Designing a minibinder for a flavobacterial anti-sigma factor antagonist

The target is an anti-sigma factor antagonist from Flavobacteriia, or possibly one domain of it.

Target sequence: MKFEIIEKPSYDLLVSKVEKIDASNATELRGLFTELQNKSRNKVVVDLSDTKYCDSSGLSALLLGHRNCRDTNGKFVVCGIQPMVDKLIKIAQLDKVLQIAGSREKAEQEIG

Starting binder, 64 residues: PSRSFEIERLPALLRRIFYRILRRKGYPVEEFPAGKFNAERLIEYLDDDDLDEFLREVERRFFA

A model of the two together, with the target as the first chain:
Amino acid sequence: MKFEIIEKPSYDLLVSKVEKIDASNATELRGLFTELQNKSRNKVVVDLSDTKYCDSSGLSALLLGHRNCRDTNGKFVVCGIQPMVDKLIKIAQLDKVLQIAGSREKAEQEIG
Amino acid sequence: PSRSFEIERLPALLRRIFYRILRRKGYPVEEFPAGKFNAERLIEYLDDDDLDEFLREVERRFFA
């Protein structure tokens, strides 16, 4: 299992189980965000605590999830960002777009 | 090149990549304000394939 979705009463938690998100698994991640959109689920927390690396394919998938939630007045919060993932986000200046929380607990609070 | 040098040029580089994609798609790029790159406009104006292309170009230039 590469990614797990845990349905909560008022939001969905997506947990990455992979050390690296890249082209080999980013399509699966995109598919999960599309599935949530098809079910009208628009409050999502993504926990990347186990993920040390994420390339452009992975970041693009995260932005799909973000856009889907934004476009339906939902929320999309990412937590567990490690240094190498943080670097790519900052270079692309997507830290001004993605909502990043310092912990899963804070991300869940931000979801409301 | 130093990290501070790359950071100072980063907004102009990102804007150049973004405008190249917009011009190719036929958007009137003159409607976007001059100045530093604004990442919110990526999400507003690029579809998923264009956004993927943008991020691939950023990765290629900074991590290849």

The site is mostly helical. It combines nonpolar target residues, including Leu59, Leu63, Leu64, Leu88, Ile91 and Ala92, with polar ones such as Arg30, Ser56, Ser60, Arg67 and Gln93. All structures and binding effects described here come from computation, not experiment. Each variant is made from and compared with the working design, the best binder up to that point.

1. Ala39Pro changes a residue in the binder's second helix that rests against target Gln93. The mutation is predicted to be beneficial and enters the working design. Proline keeps that contact and also reaches target Lys96, so its ring probably adds useful packing surface.

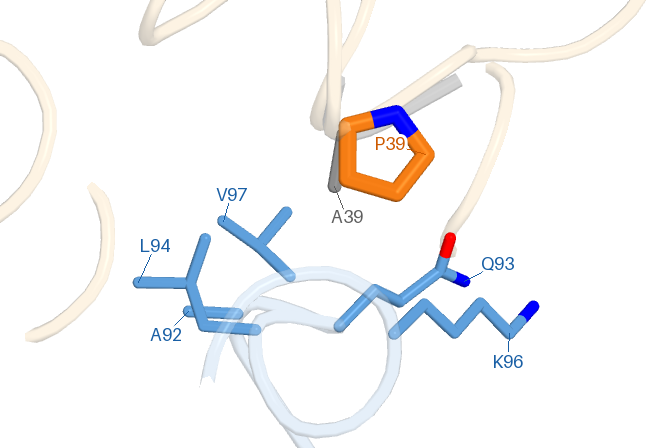
Ala39Pro near target Gln93 and Lys96, with the old side chain gray, the new one orange and target residues blue. In every panel, a dashed line is a polar contact in that particular model; some don't hold up in repeat predictions, and the text doesn't count them.

2. Asp48Phe replaces a residue in the binder's third helix that forms a salt bridge with target Arg67. The predicted effect is neutral, and the working design stands. The ring lies against target Arg30 and Ser60, perhaps just repaying the lost ion pair.

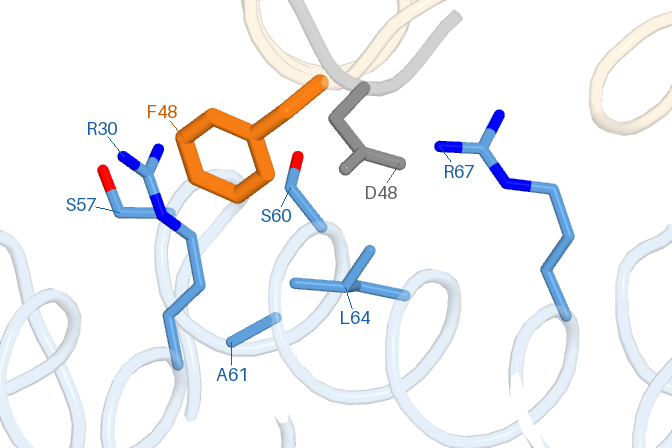
Asp48Phe with target Arg30, Ser60 and Arg67.

3. Phe63Tyr adds a hydroxyl to a third-helix ring that touches target Lys87, Leu88 and Ile91. The calculation shows no clear preference, so phenylalanine stays. Tyrosine meets the same residues, suggesting that the shared ring does the work.

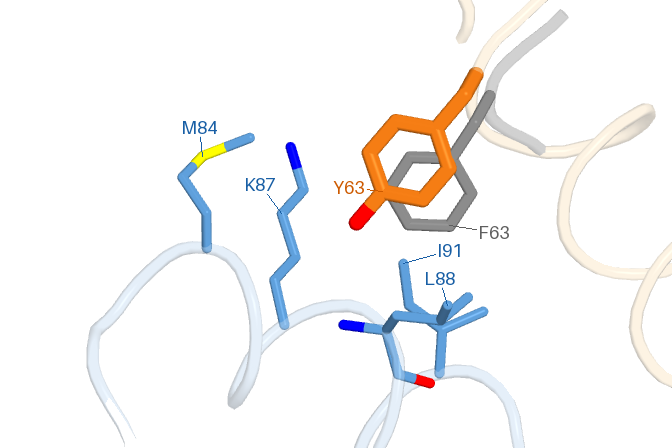
Phe63Tyr beside target Lys87, Leu88 and Ile91.

4. Leu10Ile, Pro39Trp and Leu51Ile alter each binder helix. Binder Leu10 contacts target Ile91, Pro39 meets target Gln93 and Lys96, and Leu51 meets target Leu63. The variant is strongly disfavored by the calculation and is dropped. The first two positions keep their partners, but binder Ile51 only grazes the target, and binder Ile43 loses a backbone hydrogen bond with target Arg67. These losses may outweigh a new salt bridge from binder Glu44 to target Arg70, though no single mutation can be blamed.

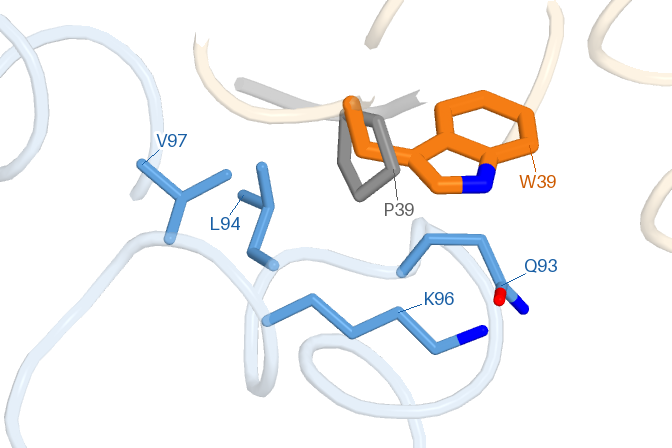
Pro39Trp near target Gln93 and Lys96.

5. Glu59Phe removes a third-helix carboxylate that hydrogen-bonds to target Ser56 but lies near the like charge of target Asp55. By the model, binding is about as likely as before, and the mutation is not kept. Phenylalanine touches target Asp55, Ser56, Leu59 and Leu88. Added packing and relief of repulsion may be offset by the lost hydrogen bonds and by contacts lost elsewhere.

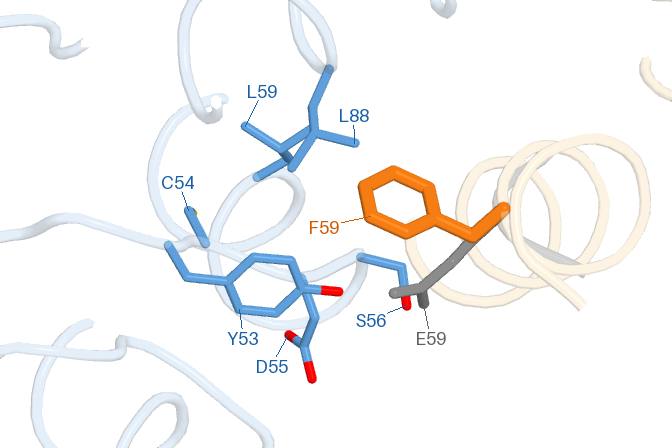
Glu59Phe among target Asp55, Ser56, Leu59 and Leu88.

6. Leu14Glu puts a charge in the binder's first helix, where leucine lies against target Ala92 and Gln93. It is predicted to destabilize the complex severely and is discarded. The model cannot place this binder reliably. A plausible cause is the cost of stripping water from a carboxylate at a position suited to nonpolar packing.

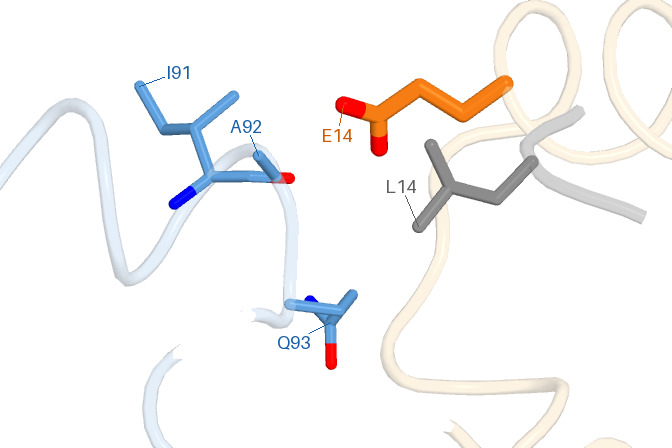
Leu14Glu with target Ile91, Ala92 and Gln93.

7. Leu55Lys, Arg56Lys and Phe63Tyr all fall in the third helix. Binder Leu55 sits against target Ser56, Leu59 and Ser60, binder Arg56 brushes target Ser56, and binder Phe63 covers target Lys87, Leu88 and Ile91. The variant is far less likely to bind, by the model, and is set aside. No dependable arrangement emerges. Since Phe63Tyr alone is neutral and Arg56Lys is conservative, burying a charge at position 55 is the leading suspect.

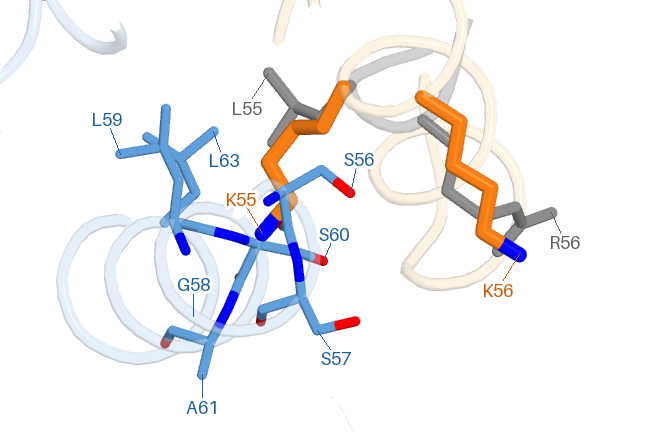
Leu55Lys and Arg56Lys, laid onto the earlier design's pose, near target Ser56, Leu59 and Ser60.

8. Arg3Leu, Ile43Glu and Leu46Pro come together. Binder Arg3 lies near target Lys87, while second-helix Ile43 contacts target Leu63, His66, Arg67, Arg70 and Val97. Both Ile43 and the binder's loop residue Leu46 make backbone hydrogen bonds with target Arg67. The combination is predicted to diminish binding sharply and is not adopted. The binder's placement becomes uncertain. Glutamate may spoil the packing, or proline may distort the loop.

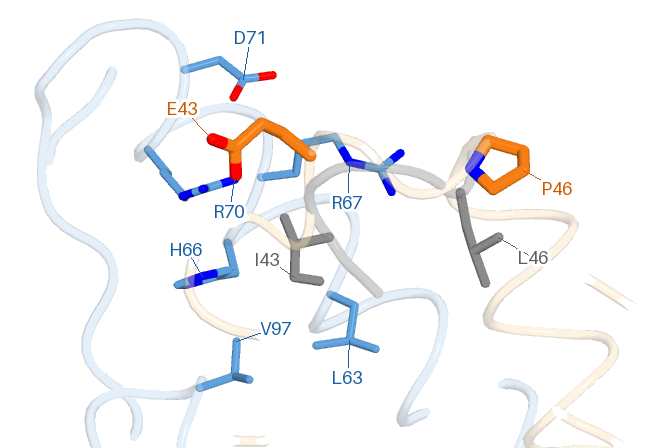
Ile43Glu and Leu46Pro, superimposed on the earlier design's pose, near target Leu63, Arg67 and Arg70.

9. Arg3Lys swaps one positive side chain for another in the first helix, near the like charge of target Lys87. It is predicted to be neutral, and arginine remains. Lysine makes no lasting contact with the target, consistent with a peripheral position.

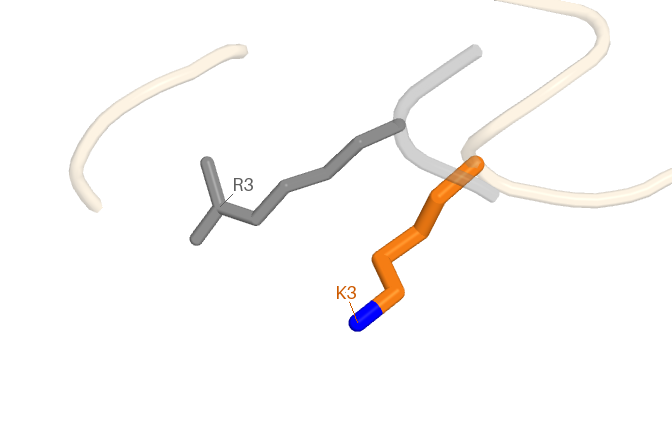
Arg3Lys, with the old binder laid onto the new pose and no target residue near enough to draw.

10. Glu40Lys, Asp52Val and Glu59Phe replace three acidic binder residues. Glu40 skims target Lys96 and Val97, Asp52 forms a salt bridge with target Arg30, and Glu59 hydrogen-bonds to target Ser56 beside Asp55. The variant is strongly favored by the calculation and becomes the working design. Binder Lys40 and Val52 touch the target only lightly, while Phe59 settles against target Leu59, Leu88, Ile91 and Ala92. Binder Asp48 and Arg56 gain backbone hydrogen bonds with target Ser60 and Ser56, respectively. Because Glu59Phe alone is neutral, its companions may help the ring reach a more nonpolar seat, but the credit belongs to the set.

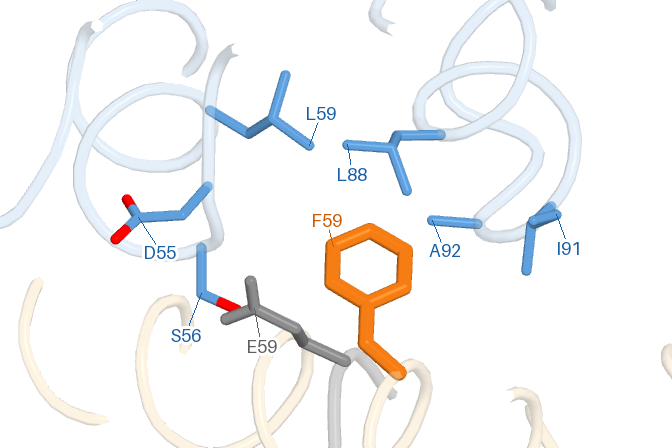
Glu59Phe among target Leu59, Leu88, Ile91 and Ala92.

11. Leu14Arg changes the binder leucine resting on target Ala92 and Gln93. The mutation is predicted to be deleterious, so leucine stays. Arginine keeps both contacts and adds hydrogen bonds to target Gln93 and the backbone of target Ile91. The contacts do not explain the decline, although the cost of partly burying a charge would fit both this variant and Leu14Glu.

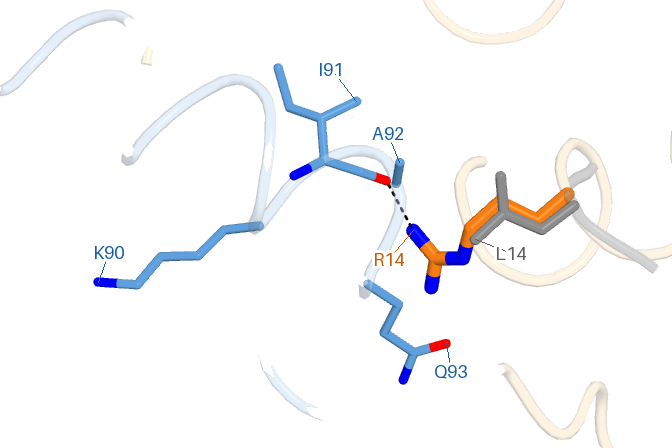
Leu14Arg beside target Ile91, Ala92 and Gln93.

12. Leu55Val shortens a binder side chain that contacts target Ser56, Leu59 and Ser60. It is predicted to destabilize the complex greatly and is rejected. Valine loses the contact with target Ser60 and a backbone hydrogen bond with target Ser56. Despite some gains elsewhere, binder Leu14 and Ile43 also lose partners. Leucine's reach and shape probably help seat the whole binder.

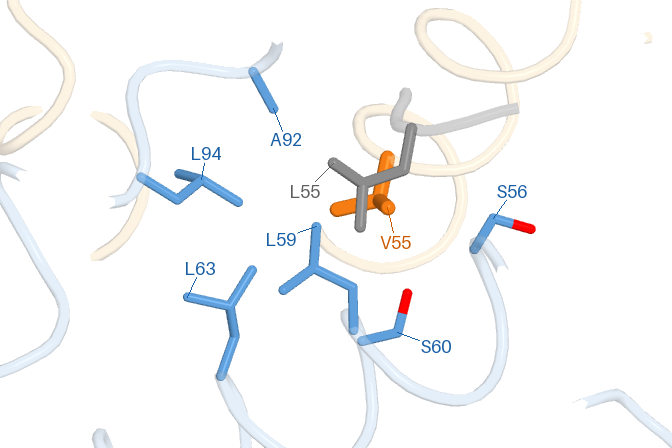
Leu55Val with target Ser56, Leu59 and Ser60.

13. Leu14Asn, Asp47Pro and Phe62Pro are combined. Binder Leu14 meets target Ala92 and Gln93, loop residue Asp47 just reaches target Arg67, and Phe62 leans on target Ile91. The calculation heavily disfavors the variant, leaving the working design unchanged. It finds no trustworthy bound structure. Lost nonpolar surface and a proline in the third helix could both contribute.

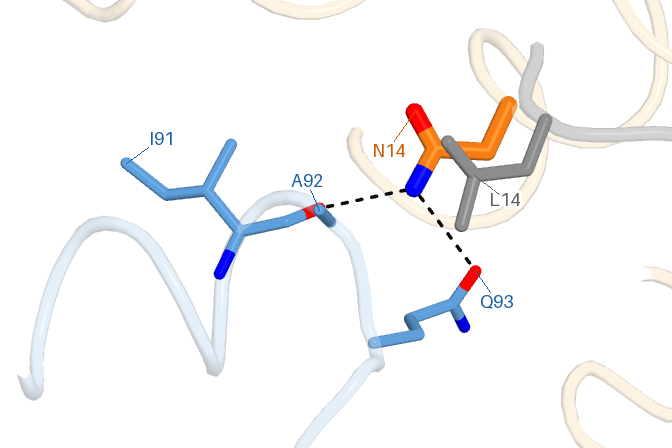
Leu14Asn near target Ile91, Ala92 and Gln93.

14. Asp48Phe recurs in the current working design, where the aspartate has a salt bridge with target Arg67 and a backbone hydrogen bond with target Ser60. Here it is predicted to boost binding and is kept. The ring touches target Arg30 and Ser60, as in variant 2, but also Ala61 and Leu64, and binder Leu51 now reaches target Leu64 too. The mutations of variant 10 apparently let the same side chain cover more nonpolar surface.

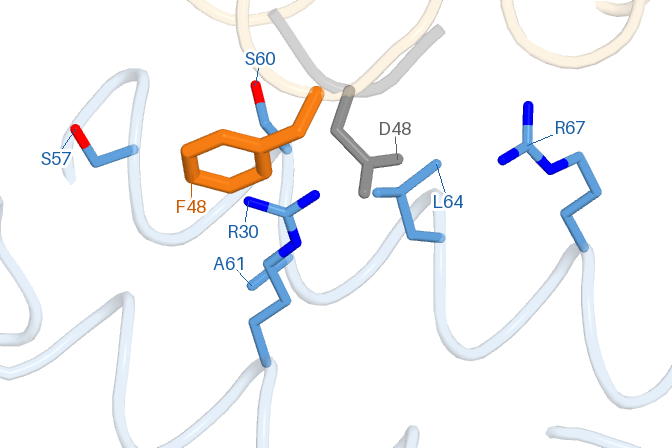
Asp48Phe among target Arg30, Ser60, Ala61 and Leu64.

15. Phe5Glu changes a first-helix residue with no persistent target contact. Predicted binding is essentially unchanged, and phenylalanine is retained. Glutamate also finds no steady partner, which probably explains why so large a chemical change matters so little.

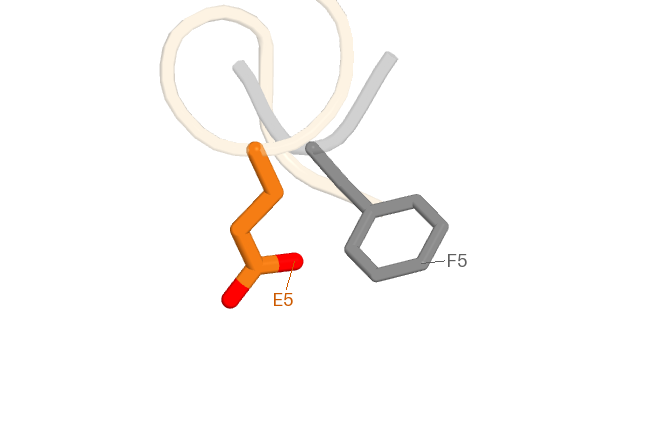
Phe5Glu, with no target residue close enough to show.

16. Phe59Leu trims the binder side chain lying against target Leu59, Leu88, Ile91 and Ala92. The variant is less likely to bind, by the model, and is not carried forward. Of those partners leucine keeps only Leu88, and binder Arg56 loses its backbone hydrogen bond with target Ser56. Spanning this patch seems to take breadth as well as hydrophobicity.

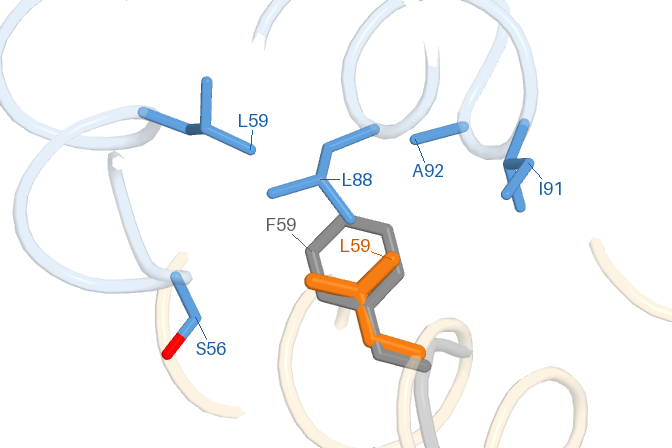
Phe59Leu with target Leu59, Leu88, Ile91 and Ala92.

The best design overall is variant 14, which carries Ala39Pro, Glu40Lys, Asp48Phe, Asp52Val and Glu59Phe. The calculation favors it strongly over the starting binder and predicts its interface with confidence.

Final sequence: PSRSFEIERLPALLRRIFYRILRRKGYPVEEFPAGKFNPKRLIEYLDFDDLVEFLREVFRRFFA

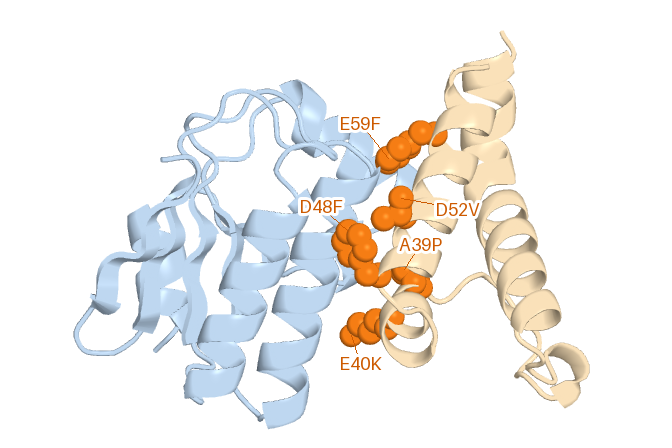
The final complex, with the target pale blue, the binder pale orange and side chains that differ from the start as orange spheres.

The predictions favor a binder whose third helix presents a broad nonpolar face. Binder position 55 prefers leucine against target Ser56 and Leu59. Phenylalanine suits position 59, across target Leu59, Leu88, Ile91 and Ala92, and position 48, beside target Ala61 and Leu64, although neither ring improves predicted binding without accompanying mutations. Binder Leu51, Phe62 and an aromatic residue at 63 complete this face. Around it, the models favor binder Leu14 against target Ala92 and Gln93 and binder Pro39 against target Gln93 and Lys96. They also retain the backbone hydrogen bonds from binder Ile43 and Leu46 to target Arg67, while positions 3 and 5 tolerate the single changes tried.

The predictions argue against a charge at binder position 14 and smaller side chains at 55 or 59. Charges at 43 or 55 and prolines at 46, 47 or 62 also warrant caution, though that evidence comes only from combined mutations.